# Side chains at the interface between a minibinder and a PDZ domain-containing protein

The target is a PDZ domain-containing protein from Euteleostomi.

Target sequence: MLFVFQKYVEDFDPLSMFSSEQIAGRDVRQLRIKKVGPLDLAVEGGVDSPLGKLVVSAIYDGSSVDKHGGIVPGDEVMAVNGKVLTDSSLTEGENSLNLAWNSGGDWFELVIAVSPPKEYEDEVTFF

Starting minibinder sequence: SRVAAYEFVSDDELRAWFRENPDAGRPFLRRVLEEGPPSKSPASRRQAERIARIGEEMERLMQ

Predicted starting complex, target first:
Amino acid sequence: MLFVFQKYVEDFDPLSMFSSEQIAGRDVRQLRIKKVGPLDLAVEGGVDSPLGKLVVSAIYDGSSVDKHGGIVPGDEVMAVNGKVLTDSSLTEGENSLNLAWNSGGDWFELVIAVSPPKEYEDEVTFF
Amino acid sequence: SRVAAYEFVSDDELRAWFRENPDAGRPFLRRVLEEGPPSKSPASRRQAERIARIGEEMERLMQ
């Protein structure tokens, strides 16, 4: 195990970056993600969508975010490398993620809001 | 995935959003139609189809 490392930054205070309205009572976490595979983080939504926020739609096997394990589909992406994304279009959000990925260093930071506990999964019709 | 997020957006909320945001709604609808669902799951497919139907309905009503 190369990292004896928590999934989340322990002393992060979400109110330092976001209003209580933006947080909306959710668990907001800061993650340090080592660049050890491709980015392969798919997002959807943005302020130009009915969601009004950037939401993780897919995390692919072997990606850096998959290997980190602290973010899952359904979570909101609220910031990357200190850049707030809550007012971003989908395209602006995708560009900001790619910029953070292509900037120097062996890691990048995400701030996410954890989705509510899921009481459902994709289901086929019973019978 | 995208399917899970849109489950908490009602049909009335989708209609209201398209009505109130025509400049964002048209490109969004096109993206849904051209790119399809983010996964092949039945739930993802159902949400993409639902959004497309409501979006096309609203586009016609606002012509």

Every structure and outcome here is computed, so the verdicts reflect how a predicted interface scores and not a measured affinity.

## Target E44 and the D48–L51 loop

Round 1 makes the replacement V3F in the binder's first helix, and the variant scores above the starting design. V3 only grazes target E44. With F3, the binder shifts on the target and this position forms a backbone hydrogen bond to E44. The ring itself does not make that bond, so the larger side chain may help by changing how the helix sits. V3F is carried forward into the parent sequence, the best design so far and the basis for each comparison.

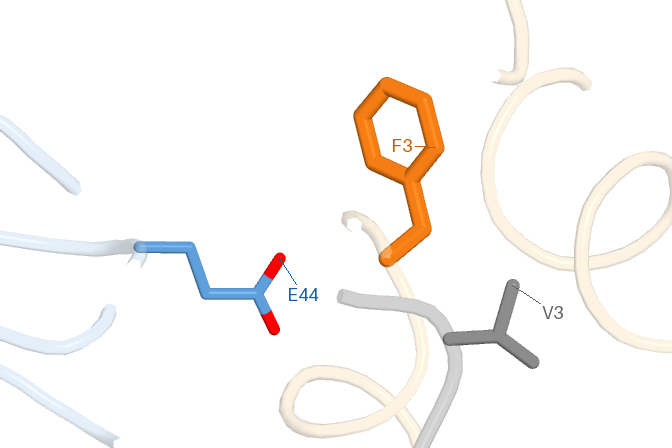
Binder V3F beside target E44, with the old binder laid onto the new pose, the old side chain in gray, the new one in orange and the target residue in blue. The close-ups each come from a single predicted structure, whose polar contacts are dashed; the description keeps to bonds found in a majority of the models.

Round 2 tries F28N in the binder's third helix, and the predicted effect is strongly negative. F28 rests against target S49 and P50, whereas with N28 the binder cannot be placed reliably. Aromatic rings pack well against proline, and a small polar amide probably cannot supply the same surface. The parent sequence keeps F28.

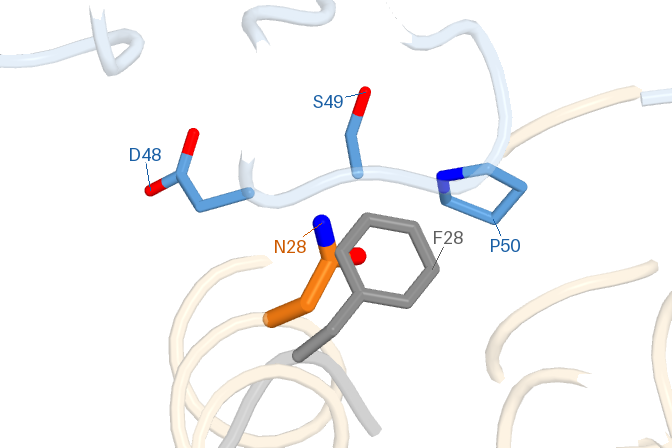
Binder F28N with target D48, S49 and P50.

In round 3, A24E, also in the third helix, scores far below the parent sequence. A24 lightly brushes target D48, and E24 finds no lasting contact. So little packing is lost that charge is the likelier cause, since the replacement brings one carboxylate close to another. Alanine stays.

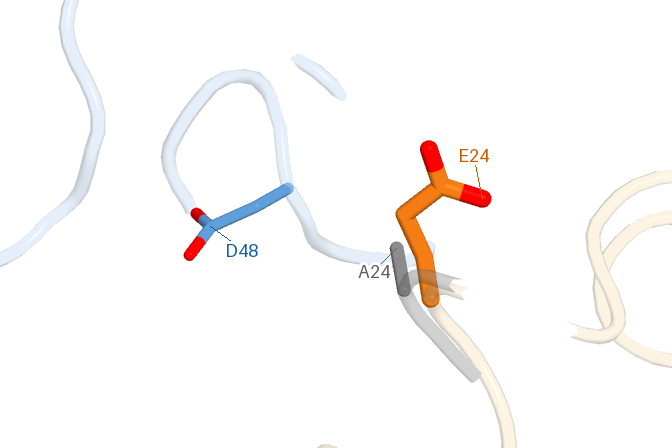
Binder A24E beside target D48.

Round 4 places W17L in the binder's second helix and is predicted to weaken binding greatly. W17 lies across target D48, S49 and P50 and hydrogen-bonds to the backbone of S49. The L17 variant has no dependable docked position. Leucine is still hydrophobic, but it lacks both the broad face and the NH donor of the indole ring, and either loss could matter. W17 is retained.

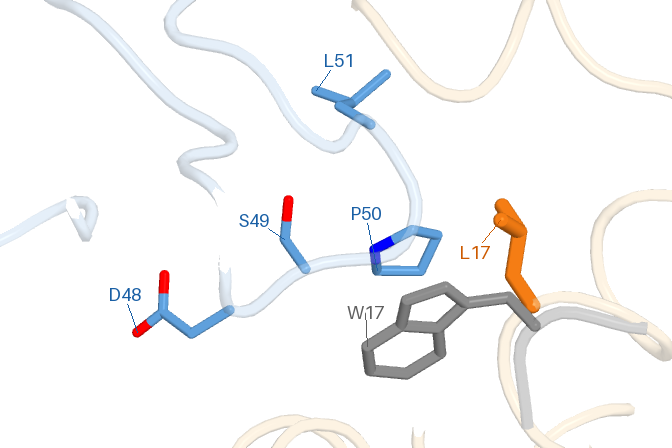
Binder W17L, laid onto the earlier design's pose, with target D48, S49, P50 and L51.

Round 5 combines two replacements, R2Y/W17L, and scores far below the parent sequence. Binder R2, in the N-terminal loop, has only glancing contact with target E44 and S57, while W17 covers the target loop as before. The variant's placement is too uncertain to assign contacts to Y2 or L17. Because W17L causes a large drop alone, this round shows only that R2Y does not rescue it. Neither is kept.

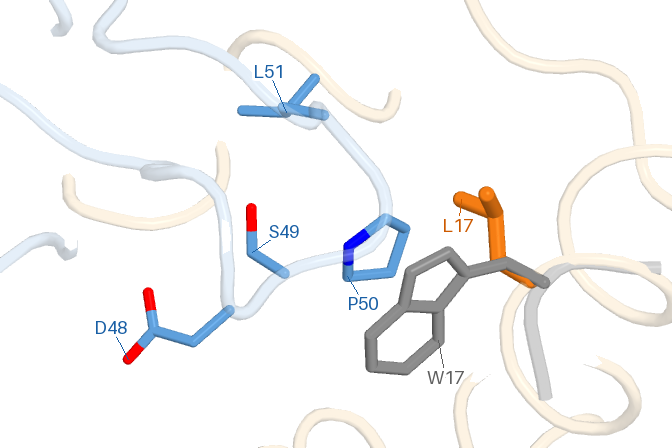
The W17L replacement of binder variant R2Y/W17L, laid onto the earlier design's pose, with target D48, S49, P50 and L51.

## An outlying binder loop and the first helix

Round 6 introduces S41N in a binder loop, and the predicted effect is positive. Neither serine nor asparagine holds a contact with the target, so local contacts do not explain the gain. The binder does settle differently: its R2 now meets target A42, its V9 meets target L51, and its R31 forms a salt bridge with target E44. Meanwhile, binder A5 leaves target L51 and binder F28 leaves target S49. The benefit appears to be indirect, and S41N joins the parent sequence.

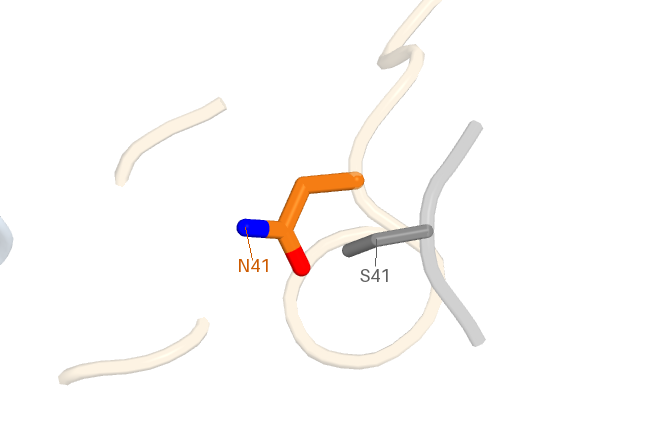
Binder S41N, with the old binder laid onto the new pose and no target residue near enough to draw.

In round 7, A5V in the first helix is predicted to strengthen binding. A5 by now sits against target E44 and S57. V5 keeps both and also reaches target V55, another strand residue. Its two extra methyl groups plausibly fill space beside that hydrophobic side chain. Elsewhere, binder F3 gains packing against target E44 and binder F28 regains target S49, while binder R2 loses target A42. A5V is carried forward.

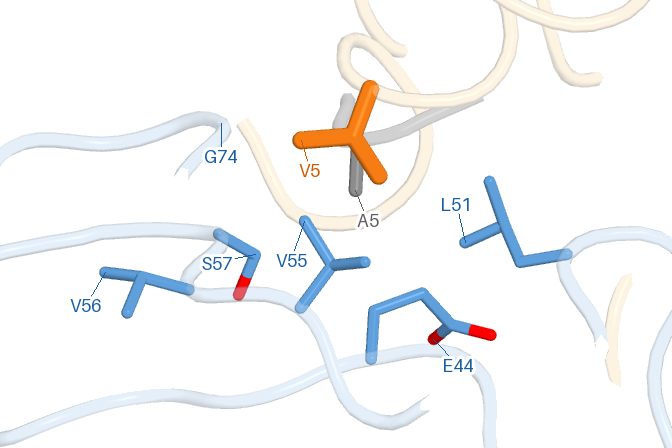
Binder A5V among target E44, L51, V55, V56, S57 and G74.

Round 8 changes the same helix with V5R/E7Q, which scores below the parent sequence. R5 gives up valine's contacts with target E44, V55 and S57, lying instead against target L51 and G74 and hydrogen-bonding to target Y120. Binder Q7 also touches Y120, where E7 had no stable partner.

The binder moves as well. Its S1 gains a hydrogen bond to target S57, backbone to backbone, its F3 trades packing on target E44 for a backbone hydrogen bond, and its Y6 loses both packing and a hydrogen bond with E44. The new contacts seem not to repay the lost ones, though neither replacement can be blamed alone. Both are dropped.

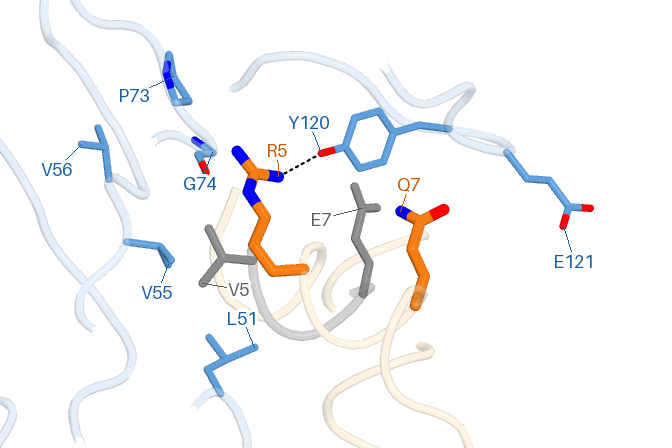
Binder V5R/E7Q with nearby target residues, including L51, V55, G74 and Y120.

## The target surface from E44 to L51

Round 9 tests A24R in the third helix, and it scores about level with the parent sequence. Like alanine, R24 touches target D48, and it adds a salt bridge to that residue and a hydrogen bond to the backbone of target V47. The cost of desolvating and ordering a long charged side chain may cancel these gains. Extra polar contacts need not improve a design, and A24 stays.

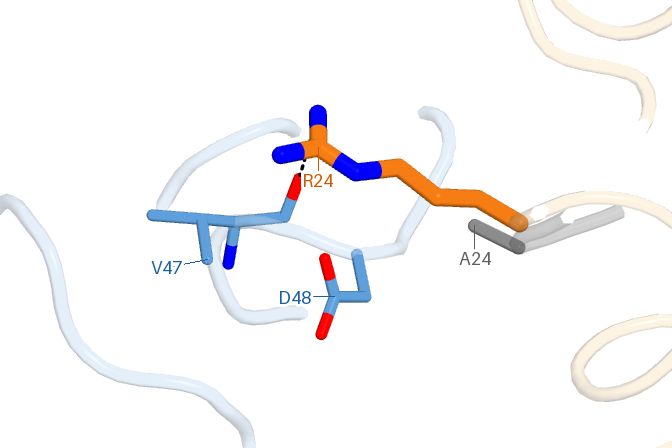
Binder A24R with target V47 and D48.

Round 10 applies F3V, restoring the starting residue in the first helix, and the predicted effect is strongly negative. F3 presses against target E44, but V3 hardly reaches it, and the binder shifts. This agrees with round 1 in a different sequence background, suggesting that the bulk of phenylalanine helps seat the helix. The parent sequence keeps F3.

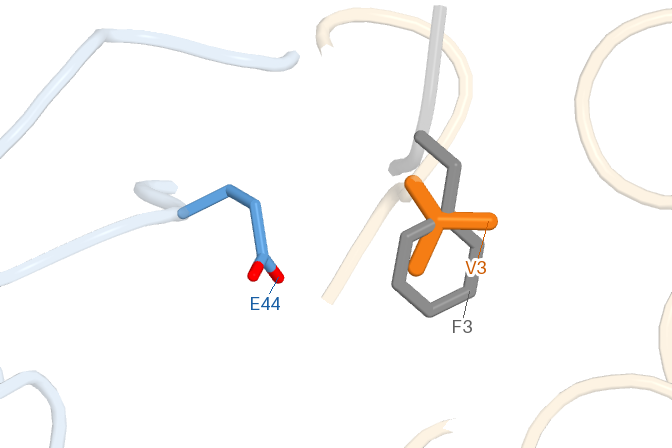
Binder F3V beside target E44.

In round 11, W17T in the second helix scores far below the parent sequence. T17 still touches target P50, but loses tryptophan's packing against target D48 and S49 and its hydrogen bond to the S49 backbone. Binder Y6 also loses its hydrogen bond to target E44. Threonine has a hydrogen-bond donor, yet is apparently too short to use it here or to cover the loop. W17 remains.

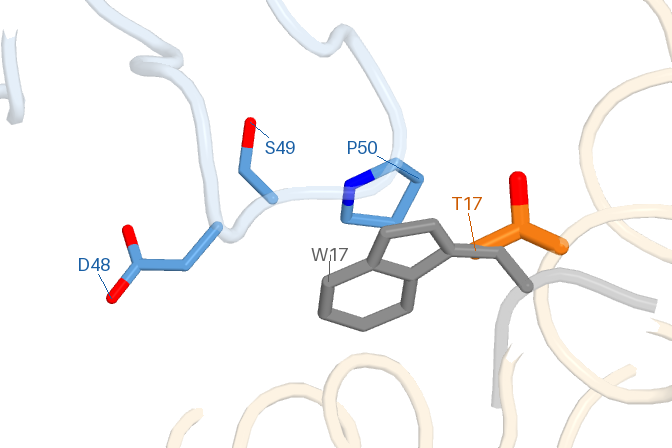
Binder W17T with target D48, S49 and P50.

Round 12 makes Y6S in the first helix and is predicted to weaken binding sharply. Y6 nestles against target E44, P50 and L51 and hydrogen-bonds to E44, linking a strand to the loop. With S6, no reliable arrangement of the complex emerges. Serine keeps a hydroxyl but lacks the ring that supplies packing and reach, which probably accounts for the drop. Y6 is kept.

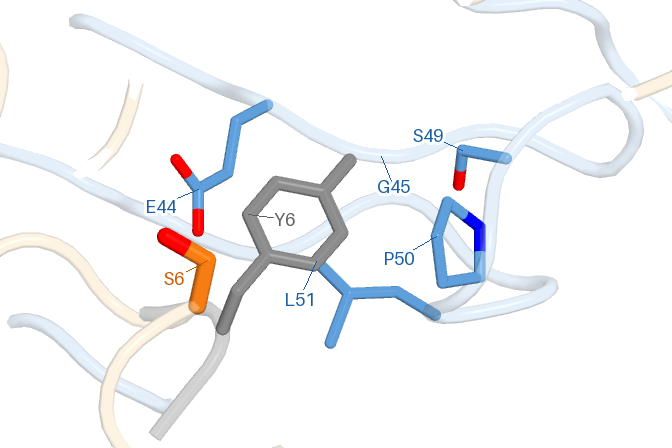
Binder Y6S with target E44, G45, S49, P50 and L51.

## The binder's N terminus and target S57

Round 13 puts S1L at the tip of the binder's N-terminal loop, and the predicted effect is negative. S1 just skims target S57 and A58, while L1 makes fuller contact with A58. That added packing does not explain a loss, although a large hydrophobic group may be poorly accommodated at the chain's end. Serine is retained.

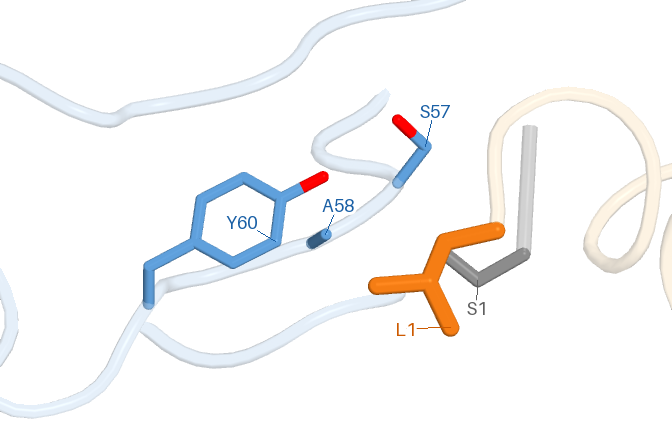
Binder S1L near target S57, A58 and Y60.

In round 14, S1Y at the same position scores far below the parent sequence. In place of serine's faint contacts, Y1 lies against target A58 and Y60. Again the contacts offer no direct explanation. Both larger residues do worse than serine, and the bulkier does worst, which suggests a preference for a small side chain. S1 stays.

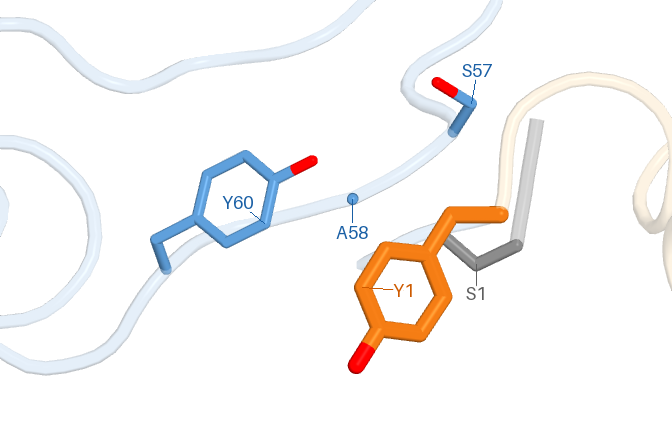
Binder S1Y near target S57, A58 and Y60.

Round 15 pairs replacements in the N-terminal loop and first helix, R2N/F8S, and is predicted to strengthen binding. In the parent sequence, R2 forms salt bridges with target E44 and E94 and a hydrogen bond to the backbone of target V43. The shorter N2 instead rests on target S57 and hydrogen-bonds to its backbone. At binder position 8, a marginal contact with target G74 gives way to an equally marginal one with target L51. Binder Y6 also gains packing against target S49.

A compact amide may be less costly to hold in place than a flexible arginine, and removing a little-used phenylalanine may also help. Neither replacement is tested alone, so the credit belongs to the pair, and both enter the parent sequence.

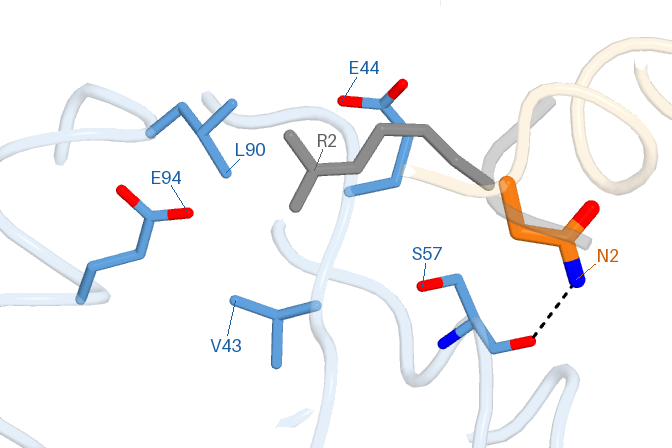
The R2N replacement of binder variant R2N/F8S, with target V43, E44, S57, L90 and E94.

## The center and edges of the interface

Round 16 tries Y6D in the first helix, and the predicted effect is strongly negative. Y6 now contacts target E44, S49, P50 and L51 and hydrogen-bonds to the backbone of target G45. The D6 variant cannot be positioned with any certainty. Aspartate may be repelled by target E44, but neutral serine also fares badly, so loss of the tyrosine ring is the simpler shared explanation. Y6 remains.

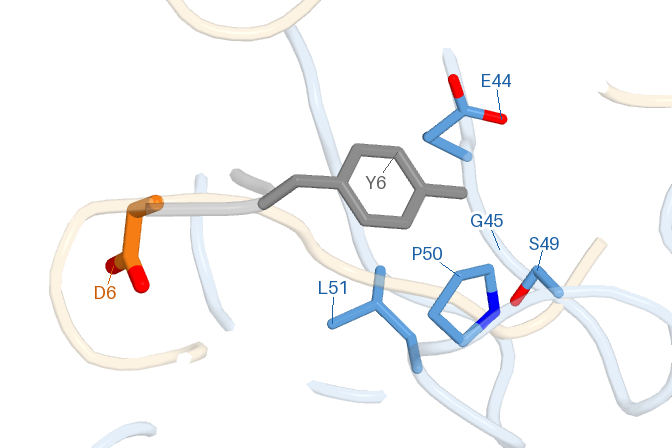
Binder Y6D, laid onto the earlier design's pose, with target E44, G45, S49, P50 and L51.

In round 17, N2T in the N-terminal loop leaves predicted binding essentially unchanged. T2 keeps the packing against target S57 but loses the hydrogen bond to its backbone. Binder S1 gains a hydrogen bond to target E44, and binder Y6 loses contact with target S49. These changes may offset one another, and asparagine's hydrogen bond seems dispensable. The parent sequence keeps N2.

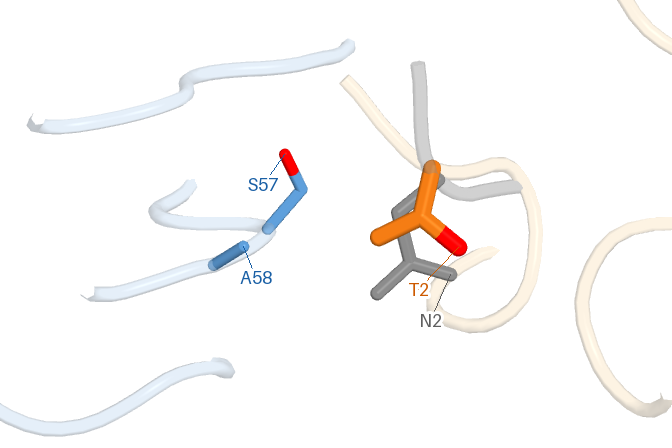
Binder N2T with target S57 and A58.

Round 18 makes A24L in the third helix and scores on a par with the parent sequence. L24 touches target D48, as alanine does, while binder V5 loses its contact with target V55. Since both leucine and arginine are tolerated here, the penalty for glutamate more likely comes from its charge than its size. A24 is retained.

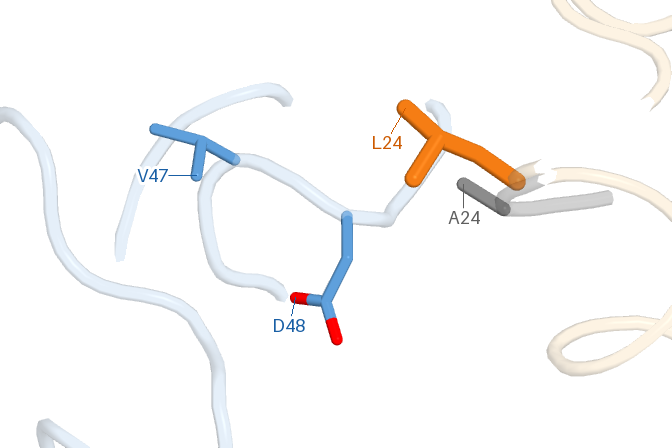
Binder A24L with target V47 and D48.

## The interface as a whole

The best design carries R2N/V3F/A5V/F8S/S41N. It scores far above the starting design, and its interface is predicted with confidence.

Final sequence: SNFAVYESVSDDELRAWFRENPDAGRPFLRRVLEEGPPSKNPASRRQAERIARIGEEMERLMQ

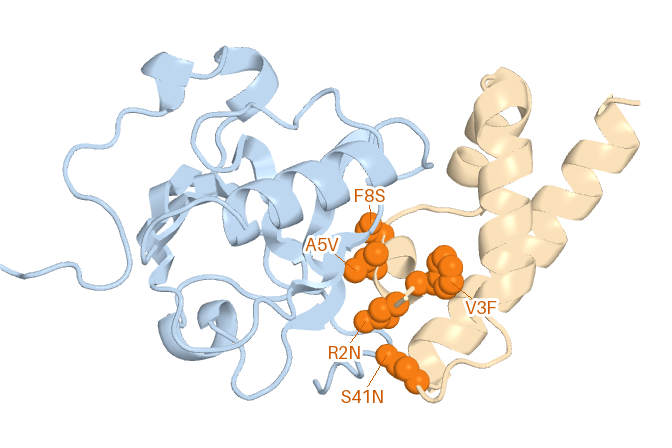
The whole final complex, with the target in pale blue, the binder in pale orange and the side chains that differ from the start as orange spheres.

The predictions favor aromatic side chains around the target's D48–L51 loop. Binder Y6, W17 and F28 all meet target S49 and P50, with Y6 hydrogen-bonding to the target backbone at G45 and W17 at S49. Every smaller, nonaromatic residue tried at these positions carries a large predicted penalty. Binder V9 and L14 add hydrophobic packing on the same loop, though neither is varied.

Along the target's strands, the predictions favor a bulky F3 against target E44 and a compact, hydrophobic V5 reaching target V55. Binder R31 supplies a salt bridge to E44, whose contribution is untested. A short polar residue at binder position 2, asparagine or threonine, suits target S57 when serine occupies binder position 8. Binder N41 is preferred to serine despite having no stable contact.

The choices to avoid, by these predictions, are removing the aromatic side chains at binder positions 3, 6, 17 and 28, adding bulk at binder position 1, and placing a negative charge at binder position 24 beside target D48.